# Designing a minibinder for a tail fiber assembly protein

The target is a tail fiber assembly protein from Enterobacterales.

Target sequence: MEKYYYSGSQKGFFTSADTAPDDVVEISVEYWEALLDGQSNGQYISSNADGFPVLTDPPPPTTEELIAKAERQKSALMAQANNSIAPLQDAVDLGMATDEESTALSEWKKYRVLLMRVDTTKPVWPIPPALLGG

Starting binder: SPEYYAKRIRNRFEEYGEDPEKKELIDQQVEEFLEEVSDDASEEPLEHAFSRAQNILLREILKLEKERQ

Here is the predicted structure of the unmutated complex.
């Protein structure tokens, strides 16, 4: 009974053809709900040759997308390393570091050097030191 | 850019913003969209996230309207 309208140009659904783009196609509410369920499970909504919405598997990431993801991860891991190093370095600088803190500082600094050298076009991630006290 | 798509979501659902509960749904969905995507995302994942955000928002608005009768 209820009808929905899909626009491939907007990649969206509308409840009225009057306010929708010119490229809409009509679908049932049951089909619309099936499309949303597929989208919730990680599928993409694509237009077929007739402009109808269909579920497709997502394409594999492009090289540019993989590089961008690796750059974001490298930046986040660098921030983690800096945050772990700063208080340990303070303890060493003040002559207050325990043997465990001095060892942890050295391990975090090694990790940060290896991390800086990660090639985001072919990432091989170093293993972070165990977090001292969390 | 993610900000461009966030603006498009708000513009598309602008007429619902007169209702405070719908306005909150819109604001929440835009915030979730911006948290999901990054500034350097390529177009295809960005367009997918944009499509998904609009579909979720439409479903939630229609659900709210149905509950109110």
């Amino acid at each position: 009974m209820e009808k929905y309208y899909y626009s491939g140009s907007q990649k969206g659904f509308f409840t009225s053809a009057d306010t929708a783009p010119d490229d809409v196609v009509e679908i049932s509410v049951e089909y619309w709900e099936a499309l949303l369920d597929g989208q919730s499970n990680g599928q993409y909504i694509s237009s077929n040759a007739d402009g109808f919405p269909v579920l497709t598997d997502p394409p594999p990431p492009t090289t540019e997308e993989l590089i961008a993801k690796a750059e974001r991860q490298k930046s986040a891991l660098m921030a983690q390393a800096n945050n772990s190093i700063a208080p340990l370095q303070d303890a060493v600088d003040l002559g207050m570091a325990t043997d465990e803190e001095s060892t942890a500082l050295s391990e975090w600094k090694k990790y940060r050097v290896l991390l800086m050298r990660v090639d985001t076009t072919k990432p091989v991630w170093p293993i972070p030191p165990a977090l001292l006290g969390g | 850019s993610p900000e461009y798509y966030a603006k498009r979501i708000r513009n598309r659902f602008e007429e619902y913003g007169e209702d405070p509960e719908k306005k909150e749904l819109i604001d929440q969905q835009v915030e979730e969209f911006l948290e999901e995507v990054s500034d350097d995302a390529s177009e295809e994942p960005l367009e997918h996230a944009f499509s998904r955000a609009q579909n979720i928002l439409l479903r939630e608005i229609l659900k709210l309207e149905k509950e109110r009768q």

All structures and binding effects described here are computed predictions, not measurements.

## R to F at position 59

Binder R59 rests against target W32 and L36, so what happens with an aromatic ring there? The replacement is predicted to be tolerated, and the parent, our best design so far, stays. F59 touches the same pair, suggesting that the charge is dispensable.

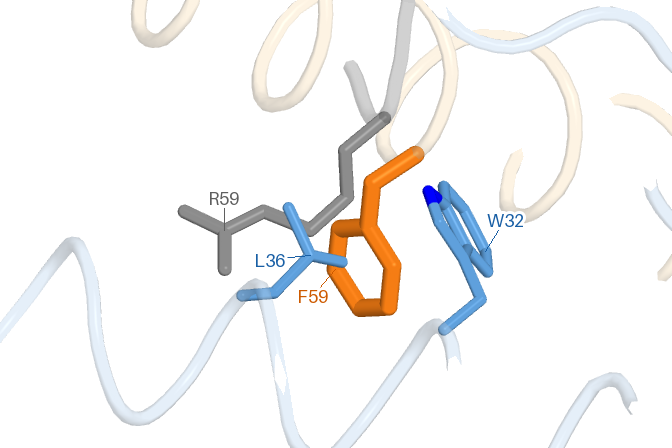
R to F at position 59 by target W32 and L36, with the old side chain gray, the new orange and target residues blue. Throughout, dashed lines are the polar contacts of just the one model drawn; the discussion ignores those that don't recur across predictions.

## R to L at position 12, N to V at position 55

Binder R12 hydrogen-bonds to the target's F13 backbone and touches F14, while binder N55 bonds to target Q39 and touches F13 and L36. What if both become hydrophobic? The design scores below the parent. It cannot be placed reliably on the target; lost hydrogen bonds may matter, but neither replacement can be singled out.

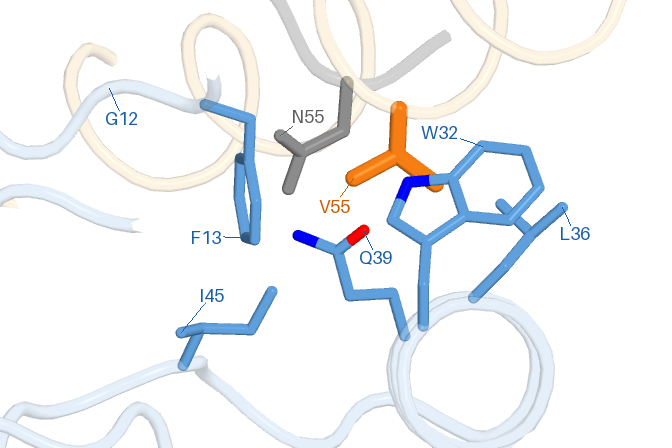
N to V at position 55, near target F13, L36 and Q39.

## Q to R at position 54

Binder Q54 only grazes target Q10 and K11. How does a longer, charged side chain fare? It is predicted to be advantageous, and this design becomes the parent. R54 hydrogen-bonds to the backbone of both residues, probably helped by its reach.

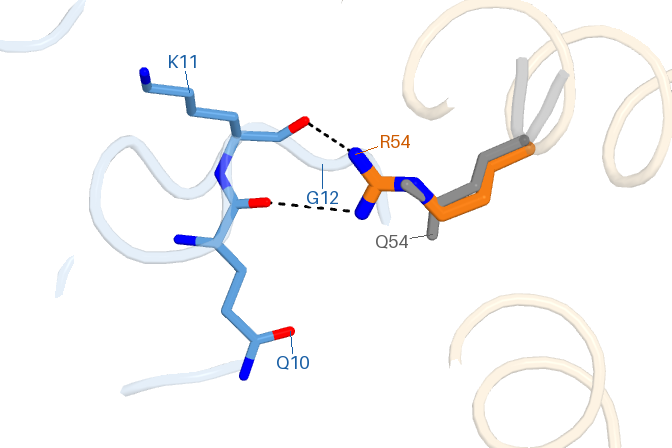
Q to R at position 54, beside target Q10, K11 and G12.

## R to L at position 59, L to M at position 62

Binder R59 meets target W32 and L36, and binder L62 meets target Y4 and T15. What do leucine and methionine change? The design scores level with the parent, which stays. L59 keeps both partners and M62 keeps T15, so these nonpolar substitutes seem adequate.

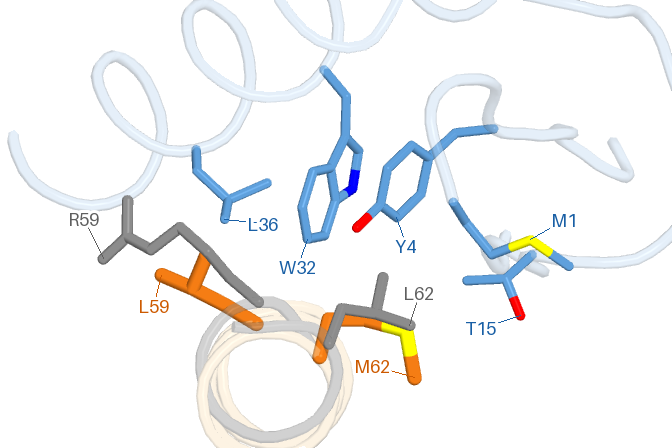
R to L at position 59 and L to M at position 62, with target Y4, T15, W32 and L36.

## L to F at position 58

What comes of enlarging binder L58, which lies against target F13 and T15? The design is predicted to bind worse. F58 touches target F14, T15 and W32 but leaves F13, and binder R12 loses target F14. The ring may be too bulky for leucine's niche.

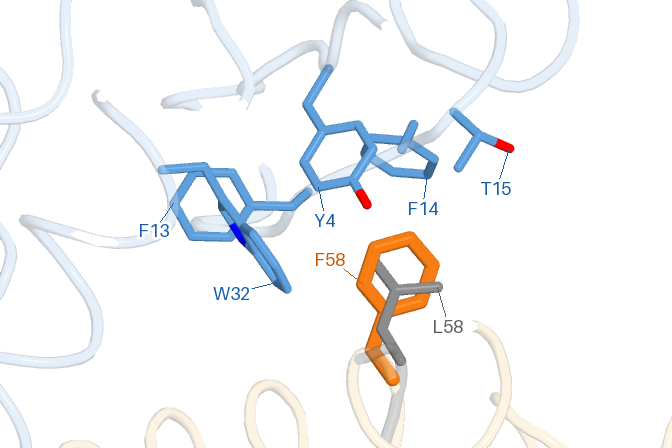
L to F at position 58, among target F13, F14, T15 and W32.

## R to Q at position 54, N to S at position 55

Binder R54 bonds to the target's Q10 and K11 backbone, and binder N55 contacts target F13, L36 and Q39. What if both shrink? This design scores far above the parent and takes its place.

Q54 hydrogen-bonds to the backbone and side chain of target Q10, while S55 keeps the L36 contact and the Q39 bond. Binder R8 gains a bond to the target's S9 backbone, and binder R12 reaches target Q10. Since position 54 has simply reverted, serine accounts for the gain over the starting binder, perhaps by letting the helix settle more snugly.

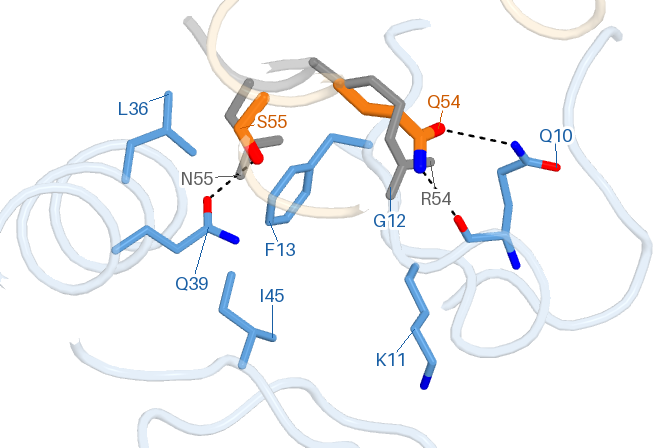
R to Q at position 54 and N to S at position 55, with target Q10, K11, L36 and Q39.

## R to M at position 12

Binder R12 now touches target Q10 and F14 and bonds to the F13 backbone. Can methionine stand in? The replacement is predicted to be very damaging. M12 retains only F14, probably because its side chain offers length but no hydrogen-bond donor.

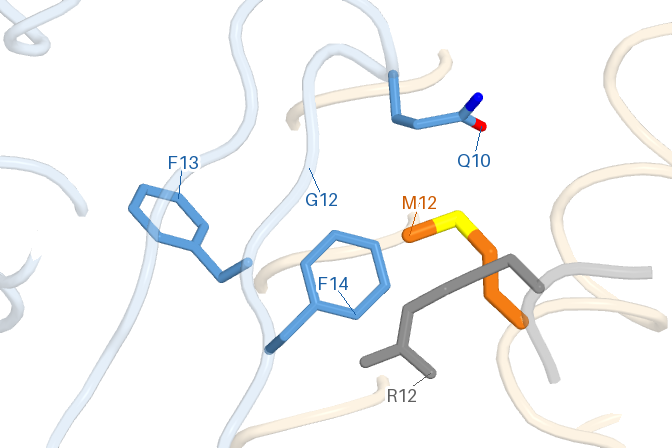
R to M at position 12, near target Q10, F13 and F14.

## F to D at position 50

Binder F50 leans on target Q10 and K11. How does an acid do beside that lysine? By the model, the design is far less likely to bind. D50 makes no lasting contact, suggesting that this spot needs the ring's broad surface more than an opposite charge.

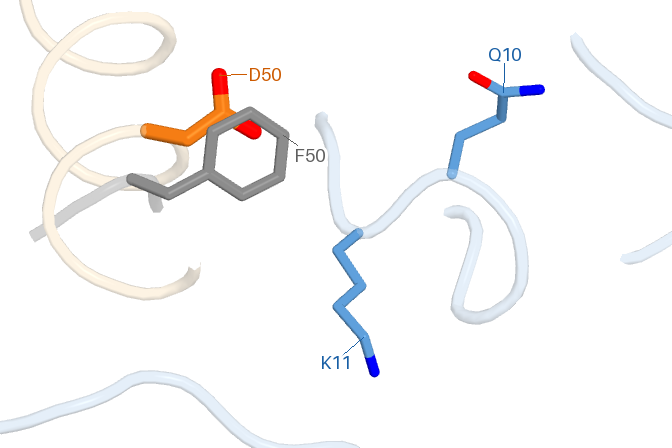
F to D at position 50, beside target Q10 and K11.

## L to H at position 62

What does a polar ring do where binder L62 meets target Y4 and T15? It scores far below the parent. H62 trades both contacts for a hydrogen bond to target E2, apparently a poor exchange for nonpolar packing.

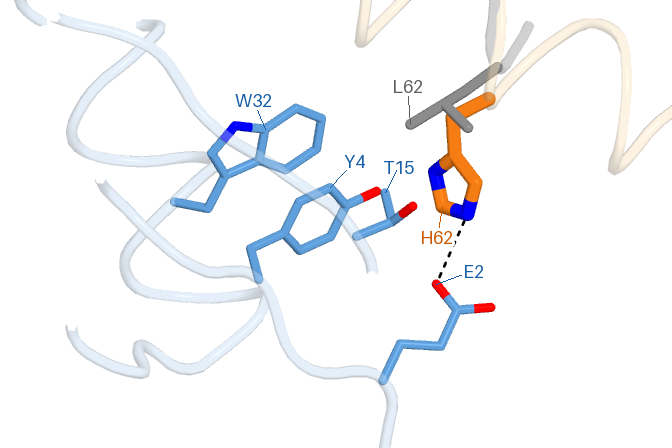
L to H at position 62, with target E2, Y4 and T15.

## E to L at position 44

Binder E44 sits against target Y44 and P59. Do those rings prefer leucine? Predicted binding is about unchanged, and the parent stays. L44 has no steady partner, but binder P45 picks up target Y44, which may compensate.

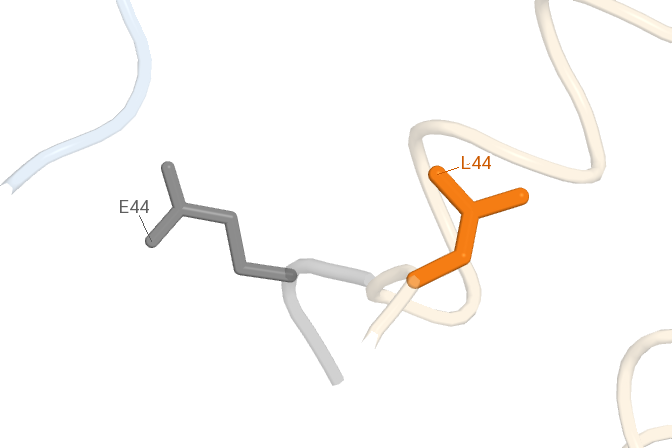
E to L at position 44, with the old binder laid onto the new pose and no target residue close enough to draw.

## S to N at position 42, R to I at position 59

Binder S42, in a loop, hydrogen-bonds to target E65, and binder R59 touches target L36. What follows from replacing both? The pair is predicted to be tolerated and is not carried forward. N42 keeps the bond and I59 touches target W32 and L36, so each seems to cover the old role.

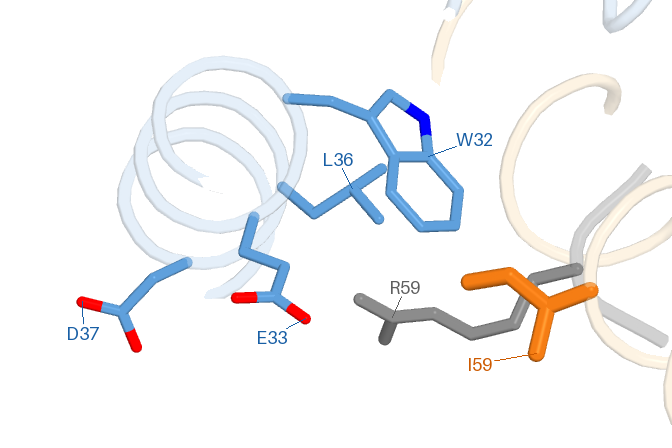
R to I at position 59, near target W32, E33 and L36.

## K to R at position 7

Binder K7, in the first helix, has no steady target contact. Does arginine make a difference? The design scores about the same, leaving the parent in place. R7 finds no partner either, which probably explains why.

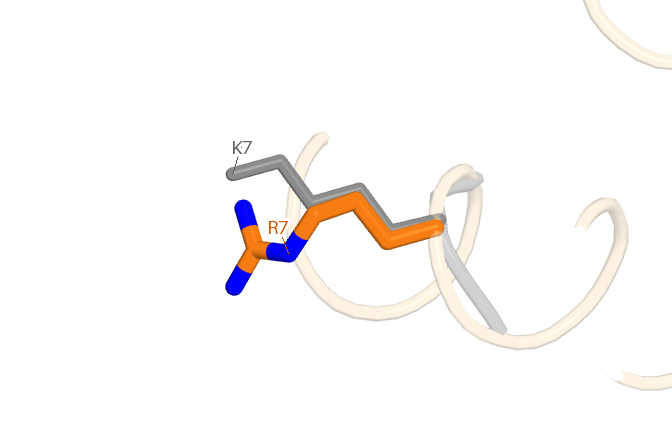
K to R at position 7, with no target residue close enough to draw.

## H to N at position 48, Q to R at position 54

Binder H48 touches target Y44, and binder Q54 bonds to target Q10. What happens when arginine returns, now alongside asparagine at 48? The design is predicted to bind far worse. N48 keeps Y44 and R54 remakes its backbone bonds, but binder R8, R12 and E47 lose target S9, Q10 and K11, respectively. Arginine may suit the S55 parent poorly, though N48 could equally be responsible.

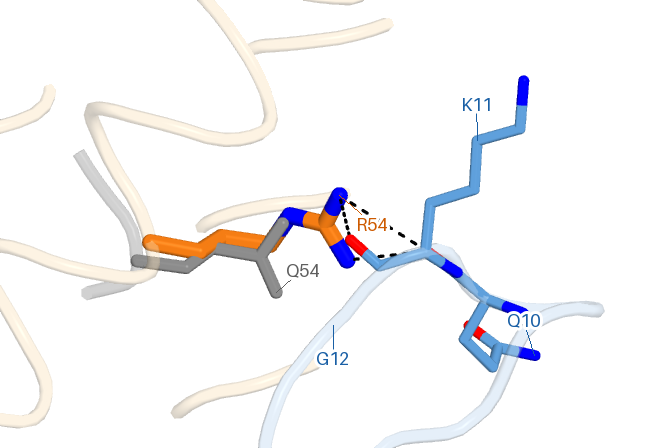
Q to R at position 54, next to target Q10, K11 and G12.

## S to H at position 51

Binder S51 nestles against target K11, bonding to its backbone and to target Q39. Is there room for histidine? The model finds this design far less likely to bind. H51 keeps K11 and reaches target Y6 and I45 but drops the Q39 bond. Contacts with target S9 and Q10 also go, suggesting that the bulk disturbs neighboring interactions.

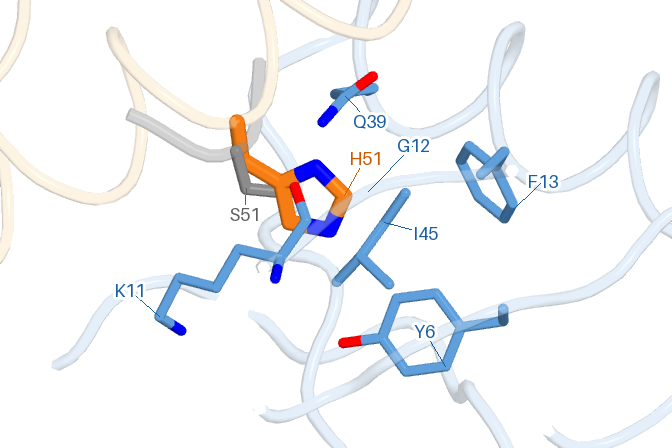
S to H at position 51, among target Y6, K11, Q39 and I45.

## R to K at position 8, R to P at position 52

Binder R8 bonds to the target's S9 backbone, while binder R52 just brushes target Q39. How do lysine and proline fare? Together they are predicted to be very damaging. No reliable bound arrangement emerges. Proline may disrupt the third helix, but its effect cannot be separated from lysine's.

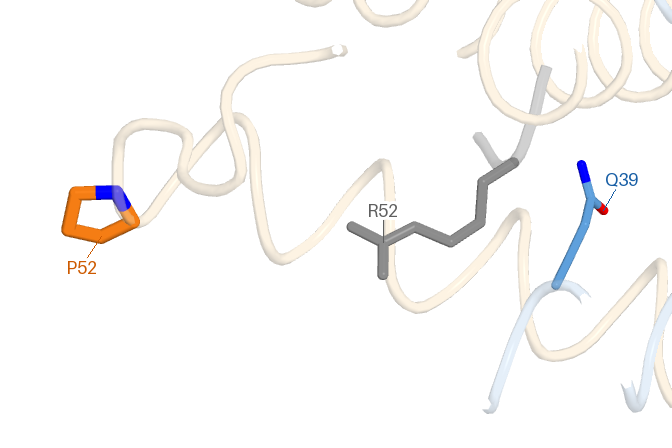
R to P at position 52 near target Q39, with the variant laid onto the earlier design's pose.

## L to A at position 34, S to Q at position 51

Binder L34, in the second helix, has no steady target partner, whereas binder S51 bonds to target K11 and Q39. What if one shrinks and the other grows? The design scores below the parent. A34 stays off the interface; Q51 bonds to target Y6 and touches K11 and I45, but loses serine's bonds. Crowding is again plausible, although A34 may contribute.

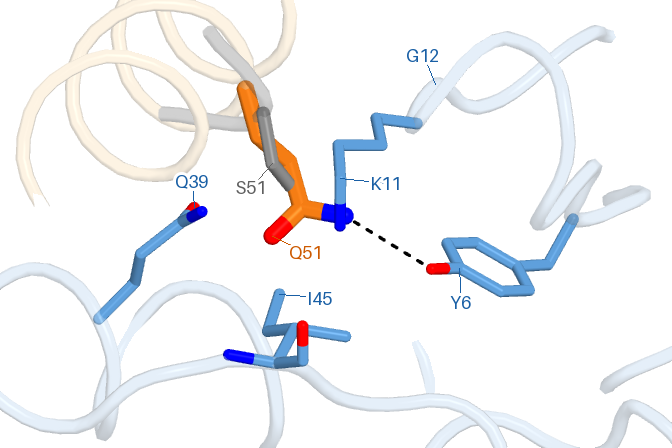
S to Q at position 51, with target Y6, K11, Q39 and I45.

## R to A at position 12

What if binder R12, which engages target Q10, F13 and F14, is trimmed to a methyl group? Predicted binding is far worse. The model cannot place this binder with confidence, and alanine is presumably too short to reach those partners.

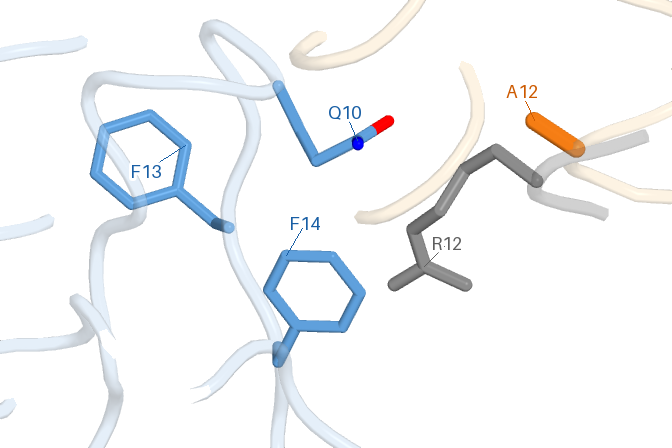
R to A at position 12, by target Q10, F13 and F14.

## R to Y at position 52

Binder R52 hardly reaches target Q39, so what does tyrosine bring? The replacement is predicted to be damaging. Y52 lies against target Q39 and S40, but binder R12, F50 and Q54 each lose an interaction with target Q10, which may outweigh the gain.

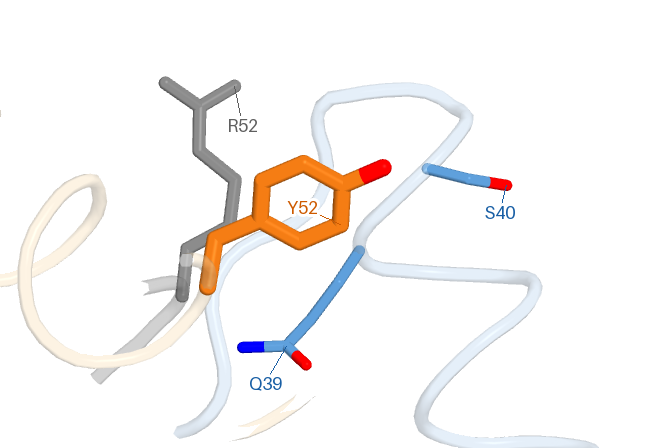
R to Y at position 52, beside target Q39 and S40.

## R to K at position 12

Can lysine, with the same charge, take over binder R12's contacts with target Q10, F13 and F14? It scores far below the parent. K12 keeps the F13 backbone bond and the F14 contact, but loses Q10 and the binder shifts. Charge and that bond seem insufficient without arginine's broad guanidinium group.

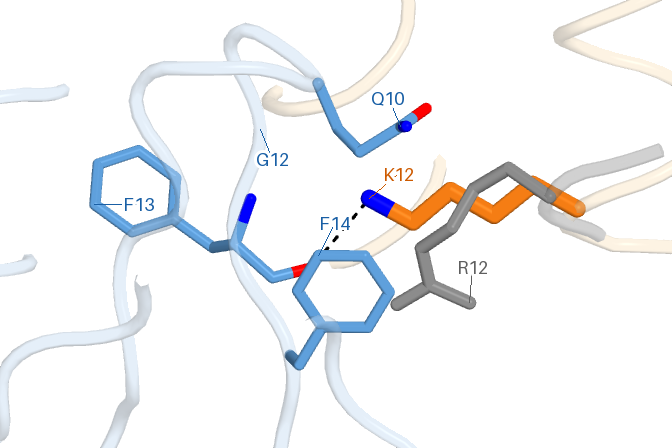
R to K at position 12, with target Q10, F13 and F14.

## What the target wants

The best design overall differs from the start only by N to S at position 55, and is predicted to bind far better.

Final binder: SPEYYAKRIRNRFEEYGEDPEKKELIDQQVEEFLEEVSDDASEEPLEHAFSRAQSILLREILKLEKERQ

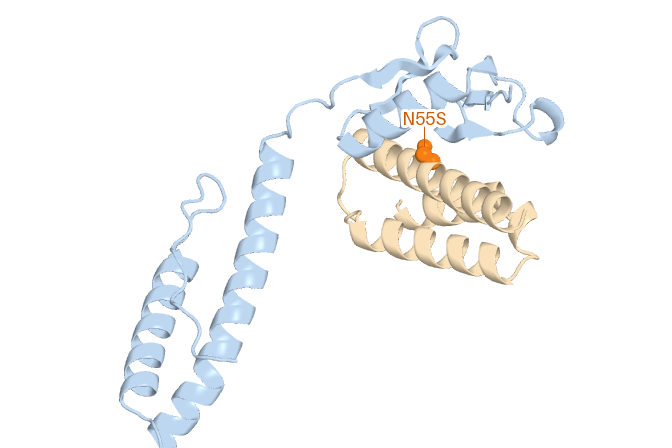
The final complex, with the target pale blue, the binder pale orange and the N to S replacement at position 55 as orange spheres.

The predictions favor a binder that grips the target's S9 to F14 stretch, with hydrogen bonds to its backbone. On the binder, that means arginine at 12, phenylalanine's broad surface at 50 and a small serine at 51, supported by R8 and Q54. They also favor serine at 55, facing target L36 and Q39, leucine at 58 against target F13, and a nonpolar side chain at 62 by target Y4 and T15. Binder positions 7, 42, 44 and 59 accept the replacements tried.

The predictions disfavor replacing binder R12, even with lysine, along with extra bulk at 51 or 58, aspartate at 50, histidine at 62, and tyrosine or probably proline at 52. A new contact seldom pays, by the model, when those around target Q10 are lost.